A leucine on a surface loop is the landmark of this site on ferredoxin from Candidatus Collierbacteria: all three binding loops (CDRs) of the starting nanobody converge on it. Structures and outcomes here are computed rather than measured, with each effect judged by comparing predicted complexes.

Target: MSDPRLKRKFIVSIDPERCIGCGSCESISELIFKLNEKGVAEVRSQDGDDEDKLLAAQSCPTNAIKVVDLETGEVQWPKVKIQKGGEEGEE

Starting nanobody: QVQLVESGGGLVQPGGSLRLSCAASGSSSSYTVRGWYRQAPGKQRELVAHIFDSGGTNYADSVKGRFTISRDNAKNTVYLQMNSLKPEDTAVYYCNEISYSNYFSYDDDGLLYYSWGQGTQVTVSS

Co-folded model of the target and the binder:
Amino acid sequence: MSDPRLKRKFIVSIDPERCIGCGSCESISELIFKLNEKGVAEVRSQDGDDEDKLLAAQSCPTNAIKVVDLETGEVQWPKVKIQKGGEEGEE
Amino acid sequence: QVQLVESGGGLVQPGGSLRLSCAASGSSSSYTVRGWYRQAPGKQRELVAHIFDSGGTNYADSVKGRFTISRDNAKNTVYLQMNSLKPEDTAVYYCNEISYSNYFSYDDDGLLYYSWGQGTQVTVSS
Repeated sequence: MSDPRLKRKFIVSIDPERCIGCGSCESISELIFKLNEKGVAEVRSQDGDDEDKLLAAQSCPTNAIKVVDLETGEVQWPKVKIQKGGEEGEE
Repeated sequence: QVQLVESGGGLVQPGGSLRLSCAASGSSSSYTVRGWYRQAPGKQRELVAHIFDSGGTNYADSVKGRFTISRDNAKNTVYLQMNSLKPEDTAVYYCNEISYSNYFSYDDDGLLYYSWGQGTQVTVSS
């Protein structure tokens, strides 16, 4: 049987208003994340490992990183509900 | 809004090659992932390959080393080069486009938007 995660791909997005610039995401993967000149994280590329995307989101102290399954639109992180239009597919 | 048209399918012998094309027309968002999926009779649709705006690619294990996804941004077209074709590659191949944003907010959640082509048949048979 194939590994189920071989058929998954995630998209990360960042809430720049929540990001405090801790740098953990960039340390986890400089391929995916970079701090800009204002000290706010930006997505540099989506083509990195899904595990790094999840680890970065889980390590973010302000939940400024959202991880979504590309095929289904289901939010993989954060686990805590985002109120009032925080997730894809709310409608 | 975005219209996707696949072409290049057909009948081919085992070991042969085909190149699929997926031309996009209409408006597109700032960031996209273009991809190919396939569905064989009686099977669930499965991912074949993705290509990101950055050029990064992802392949299903069953096609690695045989298939190559590429894009021509000037023509707004994505290709799937299929080499060393096997009977188990027989399926309808669909291209898609997923529009996404690299940012979100809790006041205005970024949405993923999905567009699909109509499919093109690939048959690998002796």

Numbering runs sequentially along each chain, not by an antibody scheme. The binder's Val33, His50 and Ile98 surround that leucine, Leu70, while CDR3 follows the target strand from Ile11 to Ile14. Each candidate mutates the baseline, the best binder so far.

## Two aspartates in CDR3

Assume Asn102 to Asp and Ser105 to Asp are introduced. Is binding predicted to drop? Yes, so the baseline stands. Asn102 hydrogen-bonds to target Gln46 and the Ile14 backbone, while Ser105 grazes target Asp15. The candidate has no reliable pose, so repulsion from Asp15 is only a possibility.

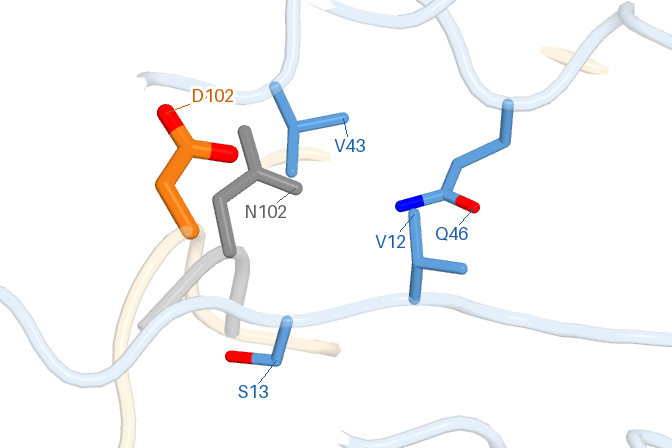
Asn102 to Asp, with the old side chain gray, the new one orange, and target Val12, Ser13, Val43 and Gln46 blue. The close-ups each come from a single predicted structure, whose polar contacts are dashed; a bond that most other predictions lack is treated as absent in the text.

## A longer acid

Tighter or looser binding after Asp107 to Glu? Tighter, by prediction, and Glu107 joins the baseline. Neither residue touches the target consistently, so contacts do not explain the gain.

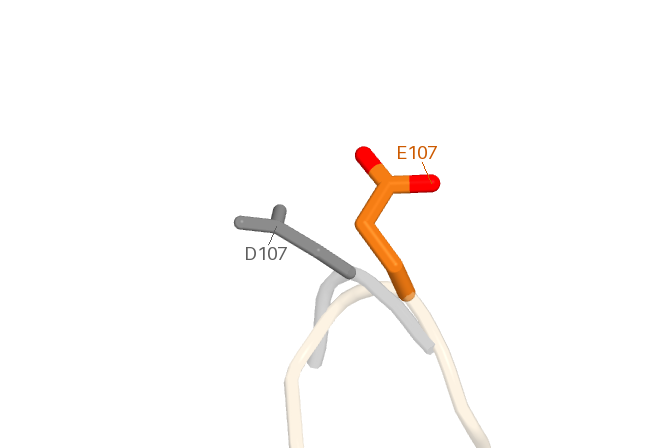
Asp107 to Glu, with no target residue near enough to draw.

## Shifting a tyrosine

Up, down or flat: binding after Asn102 to Tyr and Tyr103 to Asp? Predicted far down, and both are dropped. Bulk replaces the asparagine beside target Val43, and charge replaces the ring against target Pro16. With the pose uncertain, either could be responsible.

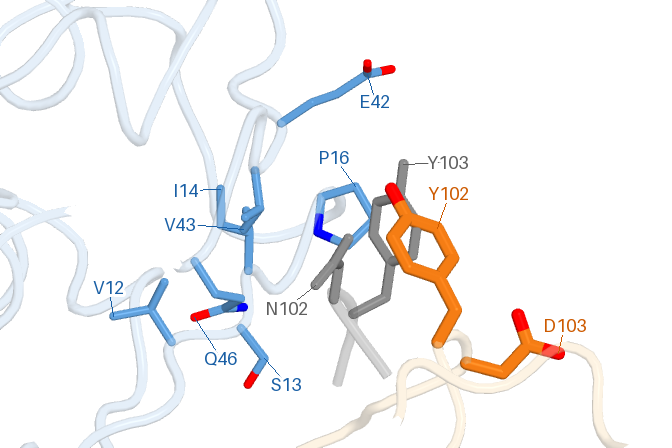
Asn102 to Tyr and Tyr103 to Asp, overlaid on the earlier pose near target Pro16, Val43 and Gln46.

## Positions 98 and 104

Suppose Ile98 to Phe accompanies Phe104 to His. Does predicted binding fall? Yes, steeply; neither is kept. Ile98 touches target Leu70, and Phe104 nestles between target Ser13–Asp15 and Ala64–Lys66. Polar histidine may fill that space poorly, but the candidate cannot be placed reliably and the two effects are entangled.

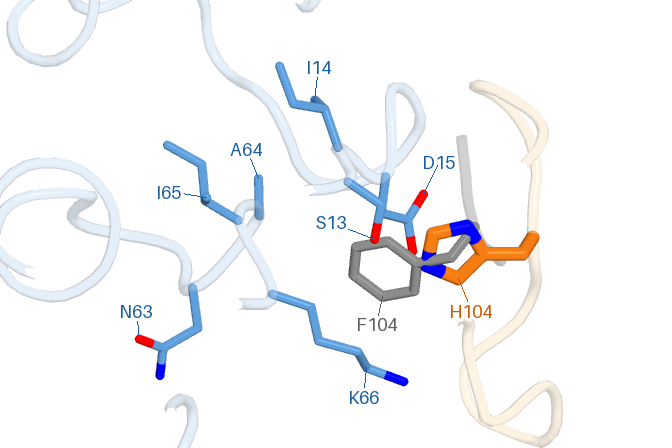
Phe104 to His amid target Ser13–Asp15 and Asn63–Lys66.

## A ring and a charge

Is binding tighter or looser with Asn58 to Phe and Leu112 to Asp? Looser in the model, so the baseline holds. Phe58 rests on target Lys9, which asparagine only brushes, but Asp112 gives up leucine's contact with target Val68. The hydrophobic loss may outweigh the gain.

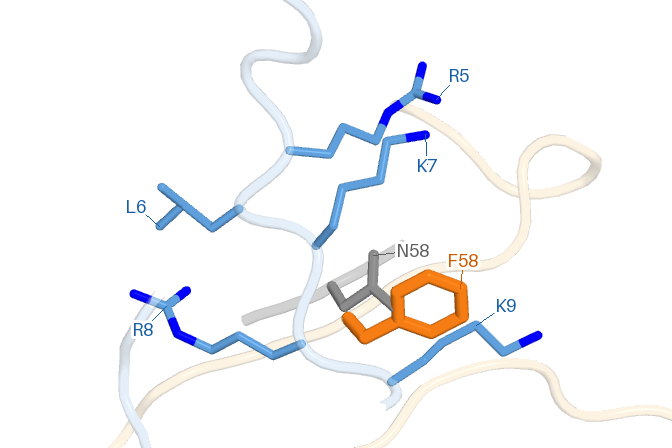
Asn58 to Phe beside target Arg5–Lys9.

## Positions 56 and 103

Does binding rise, fall or hold after Gly56 to Ala and Tyr103 to Thr? It is predicted to rise, and both carry forward. Position 56 still skims target Asp47, and Thr103 still meets target Pro16. Elsewhere, binder Asn58 gains target Leu6 and binder Leu112 gains target Ile11, suggesting a subtle resettling that neither mutation can claim alone.

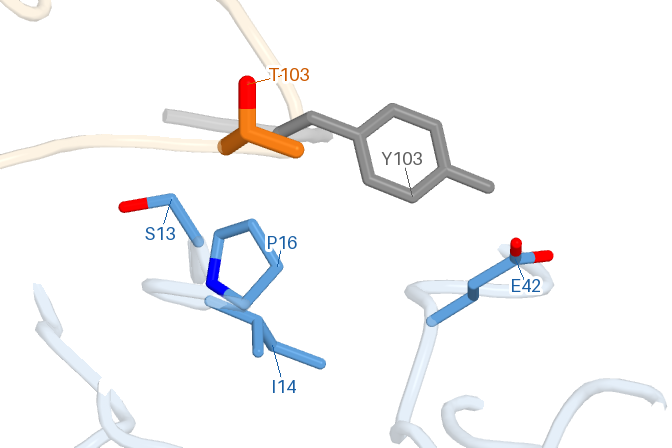
Tyr103 to Thr near target Ser13, Ile14, Pro16 and Glu42.

## One methyl fewer

Imagine Thr103 to Ser. Is binding expected to weaken? Yes, and threonine stays. Without its methyl group, the side chain only brushes target Pro16. That looser fit probably matters, since new CDR2 contacts with target Arg8 do not rescue the candidate.

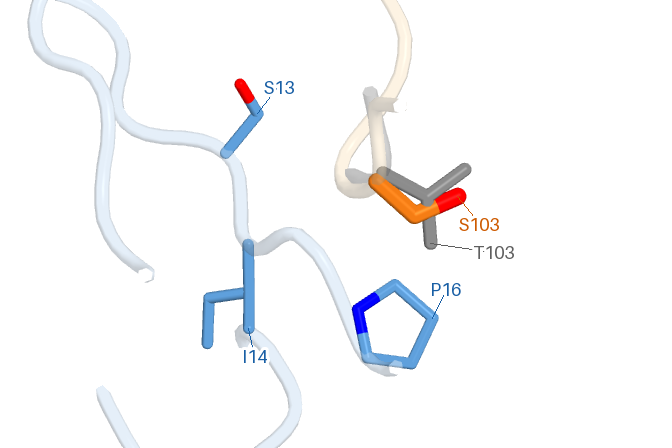
Thr103 to Ser beside target Ser13, Ile14 and Pro16.

## Serine at 100

Stronger or weaker binding after Tyr100 to Ser? Much weaker, as computed, so tyrosine remains. Its ring lies against target Ile11 and Gln46, a surface serine is probably too short to cover. No dependable pose emerges.

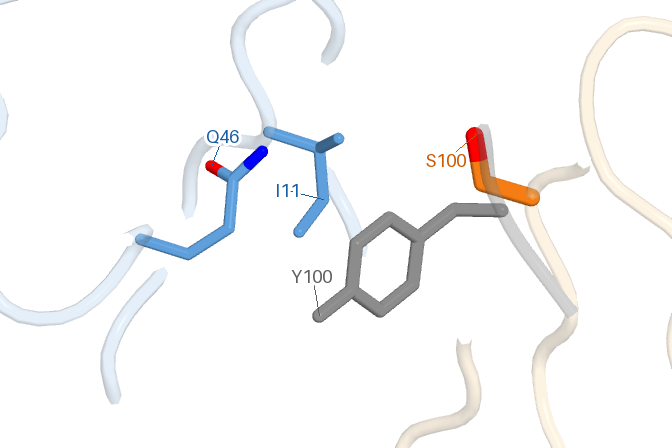
Tyr100 to Ser, overlaid on the earlier pose by target Ile11 and Gln46.

## Glycine at 112

Up, down or flat after Leu112 to Gly? Predicted binding goes down, and leucine is retained. It contacts target Ile11, Val68 and Leu70, whereas glycine makes no lasting contact. This lone mutation suggests that covering the hydrophobic patch is valuable in itself.

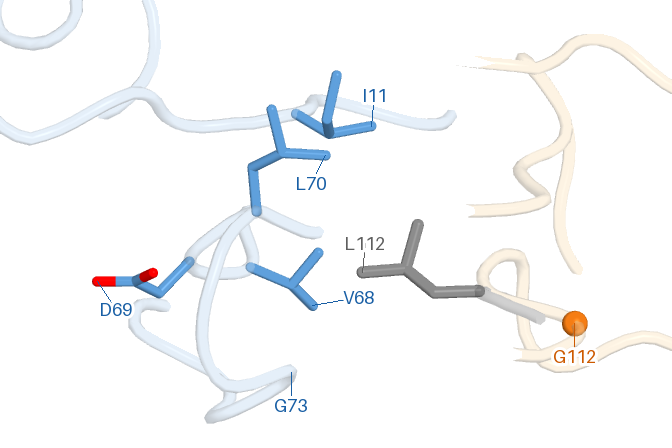
Leu112 to Gly facing target Ile11, Val68 and Leu70.

## Phenylalanine at 102

Assume Asn102 to Phe is made alone. Does modelled binding drop? Yes, sharply, and it is discarded. The pose is unresolved, but phenylalanine has no polar group to offer target Gln46 and may crowd the backbone pairing with target Ile14. Candidates with Asp or Tyr here also lose, consistent with a preference for a small, neutral amide.

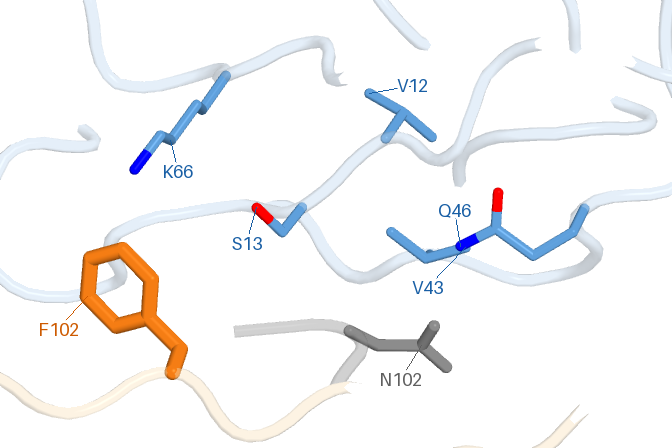
Asn102 to Phe, overlaid on the earlier pose near target Ser13, Val43 and Gln46.

## Two nonpolar side chains

Tighter or looser with Thr103 to Leu and Asp109 to Met? Neither, really, by prediction, so the baseline is unchanged. Leu103 keeps contact with target Pro16. Met109 engages target Lys66 and Pro78, where aspartate only grazes the lysine. Contacts lost elsewhere, with target Leu6 and Ile11, may offset the gains.

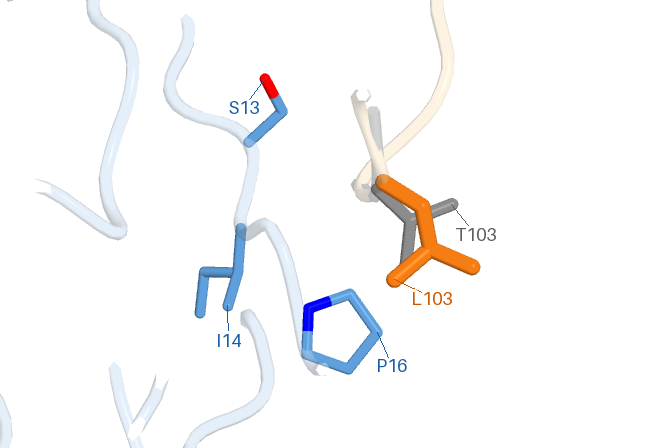
Thr103 to Leu beside target Ser13, Ile14 and Pro16.

## Valine at 100

Which way does binding go after Tyr100 to Val? Far down in the model; tyrosine stays. The candidate has no trustworthy placement. Valine is hydrophobic but short, so spanning target Ile11 and Gln46 seems to take the ring's reach.

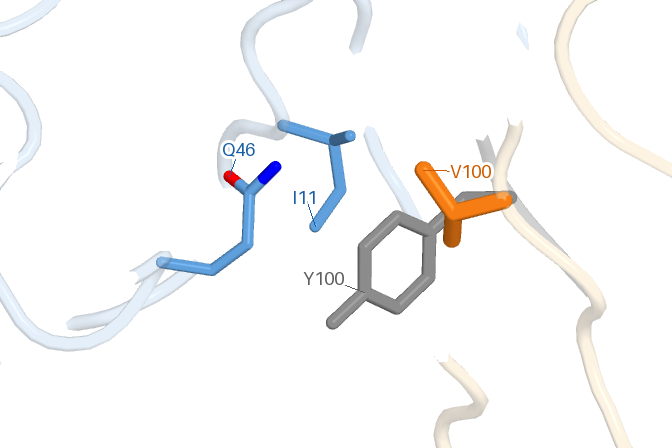
Tyr100 to Val by target Ile11 and Gln46.

## Aspartates in separate loops

Suppose Asn58 to Asp comes with Leu112 to Asp. Is binding predicted to fall? Yes, and both are set aside. Asp58 keeps target Leu6 and forms a salt bridge with target Arg8, but Asp112 leaves the hydrophobic patch, and binder His50 loses target Leu70. The ion pair apparently cannot repay the lost packing.

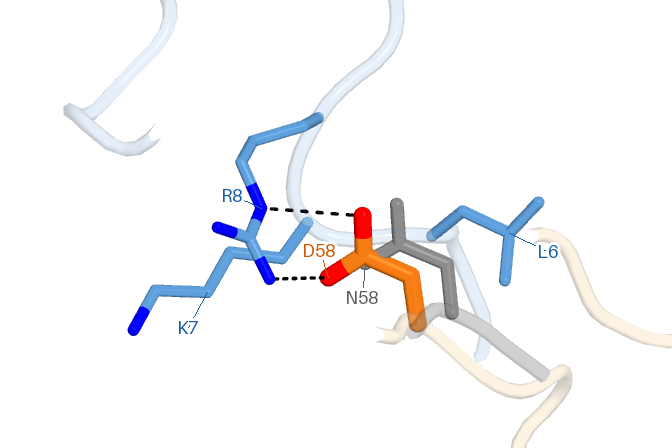
Asn58 to Asp beside target Leu6, Lys7 and Arg8.

## Positions 98 and 111

A firmer or weaker hold after Ile98 to Lys and Leu111 to Phe? Far weaker, by prediction; neither advances. Lys98 still reaches target Leu70 and adds Glu71, while Phe111 extends from target Val68 to Ser13 and Lys66. Yet binder His50 slips off Leu70, and binder Leu112 off target Ile11 and Val68. Either charge or bulk may be disturbing these neighbors.

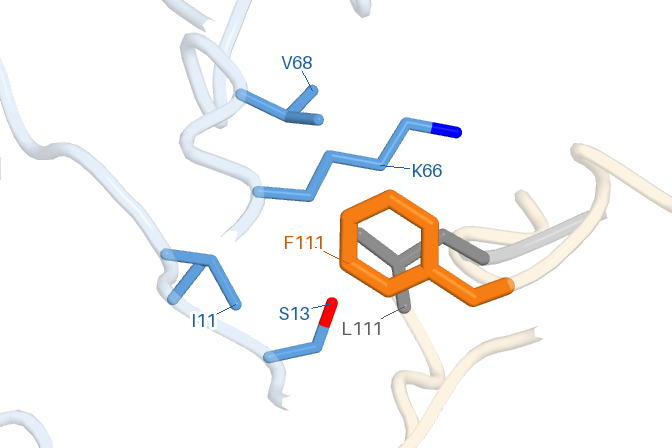
Leu111 to Phe near target Ile11, Ser13, Lys66 and Val68.

## Positions 101 and 104

Up, down or flat: binding after Ser101 to Val and Phe104 to Lys? Predicted steeply down, leaving the baseline in place. Ser101 only skims target Val12 and Ser13, whereas Phe104 is packed extensively. Swapping its ring for a positive charge near target Lys66 is the likelier cause, though the mutations are paired and the pose is doubtful.

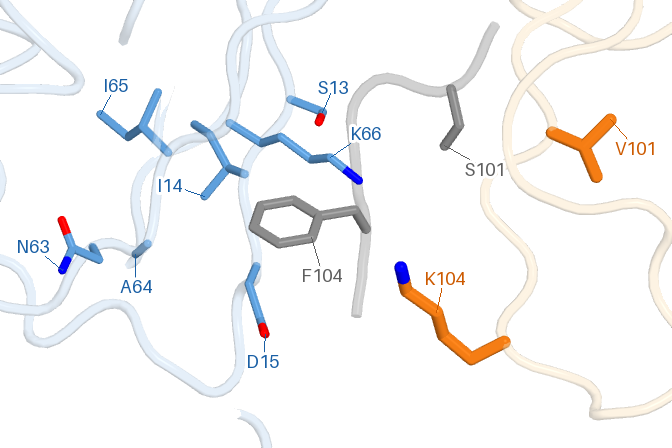
Phe104 to Lys and Ser101 to Val, overlaid on the earlier pose by target Ser13–Asp15 and Asn63–Lys66.

## Two smaller residues

Assume Asp53 to Ser and Leu111 to Gly are introduced. Is binding predicted to drop? No, it is predicted to rise, and both enter the baseline. Position 53 has no stable contact either way, and Gly111 trades packing against target Val68 for a faint touch of Lys66. Meanwhile, binder framework residues Tyr37 and Leu47 gain hydrogen bonds to target Leu70 and Glu71, and binder Ala56 meets target Arg8. Together the mutations may let the nanobody seat better.

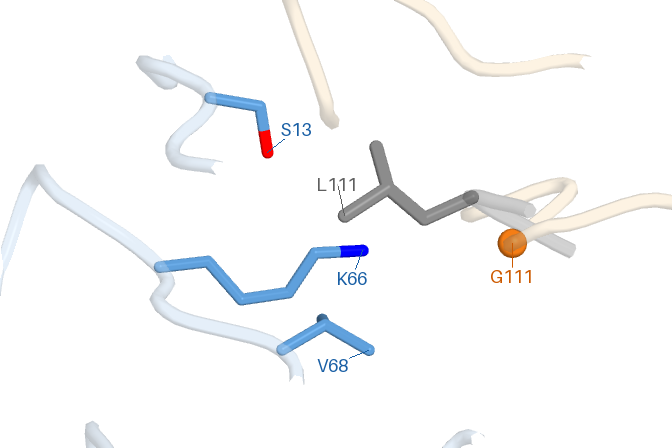
Leu111 to Gly near target Ser13, Lys66 and Val68.

## Histidine at 108

Tighter or looser after Asp108 to His? Computed binding is about level, so aspartate remains. A hydrogen bond to the target's Gly86 backbone gives way to packing against Gly85, perhaps an even trade.

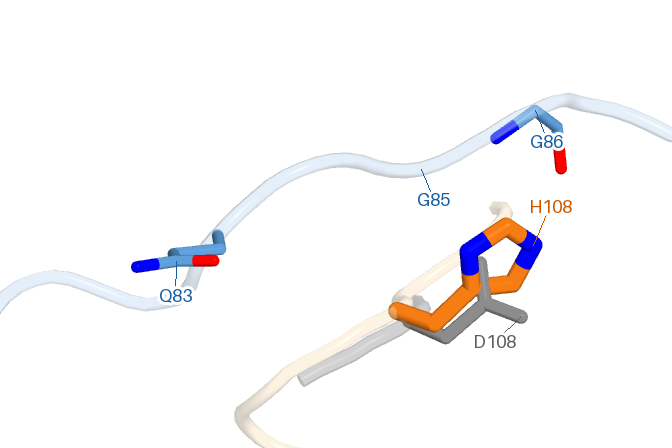
Asp108 to His beside target Gln83, Gly85 and Gly86.

## Revisiting position 100

On this newer baseline, does Tyr100 to Ser send binding up, down or nowhere? Again far down in the prediction, and it is rejected. The pose is once more uncertain, suggesting that the added framework contacts cannot replace the ring against target Ile11 and Gln46.

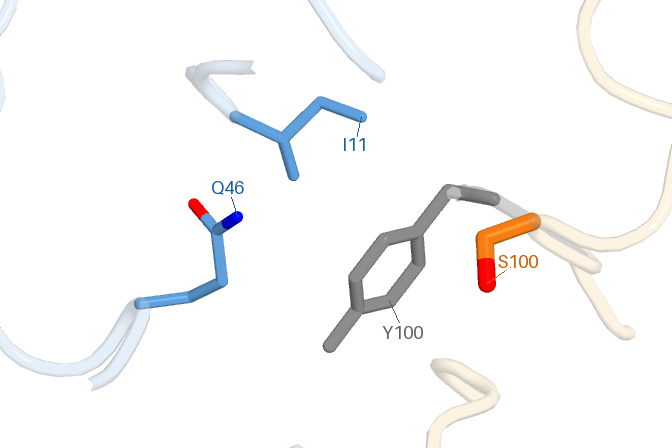
Tyr100 to Ser, superimposed on the earlier pose with target Ile11 and Gln46.

## What the target favors

The best design carries Asp53 to Ser, Gly56 to Ala, Tyr103 to Thr, Asp107 to Glu and Leu111 to Gly. It is predicted to bind far better than the start, with a confidently modelled interface.

Final nanobody: QVQLVESGGGLVQPGGSLRLSCAASGSSSSYTVRGWYRQAPGKQRELVAHIFSSGATNYADSVKGRFTISRDNAKNTVYLQMNSLKPEDTAVYYCNEISYSNTFSYEDDGGLYYSWGQGTQVTVSS

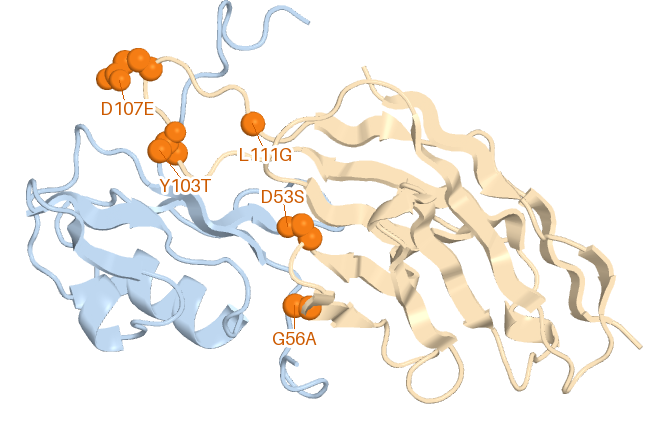
The final complex, with the target pale blue, the binder pale orange and mutated side chains as orange spheres.

The predictions favor a CDR3 anchored along the target's Ile11–Ile14 strand: a large aromatic at binder position 100, a small neutral amide at 102 and, judging from paired mutations, phenylalanine at 104. Position 103 appears to need enough bulk to meet target Pro16, which threonine supplies. The target's Ile11, Val68 and Leu70 favor hydrophobic cover from binder Leu112 and probably Ile98, with CDR2 against target Arg8 and framework hydrogen bonds around Leu70 and Glu71.

They disfavor shrinking 100 or 112, adding a ring at 102, and probably placing charge at 98, 104 or 112. New contacts, even a salt bridge, bring no predicted gain here when they come at the cost of that hydrophobic cover.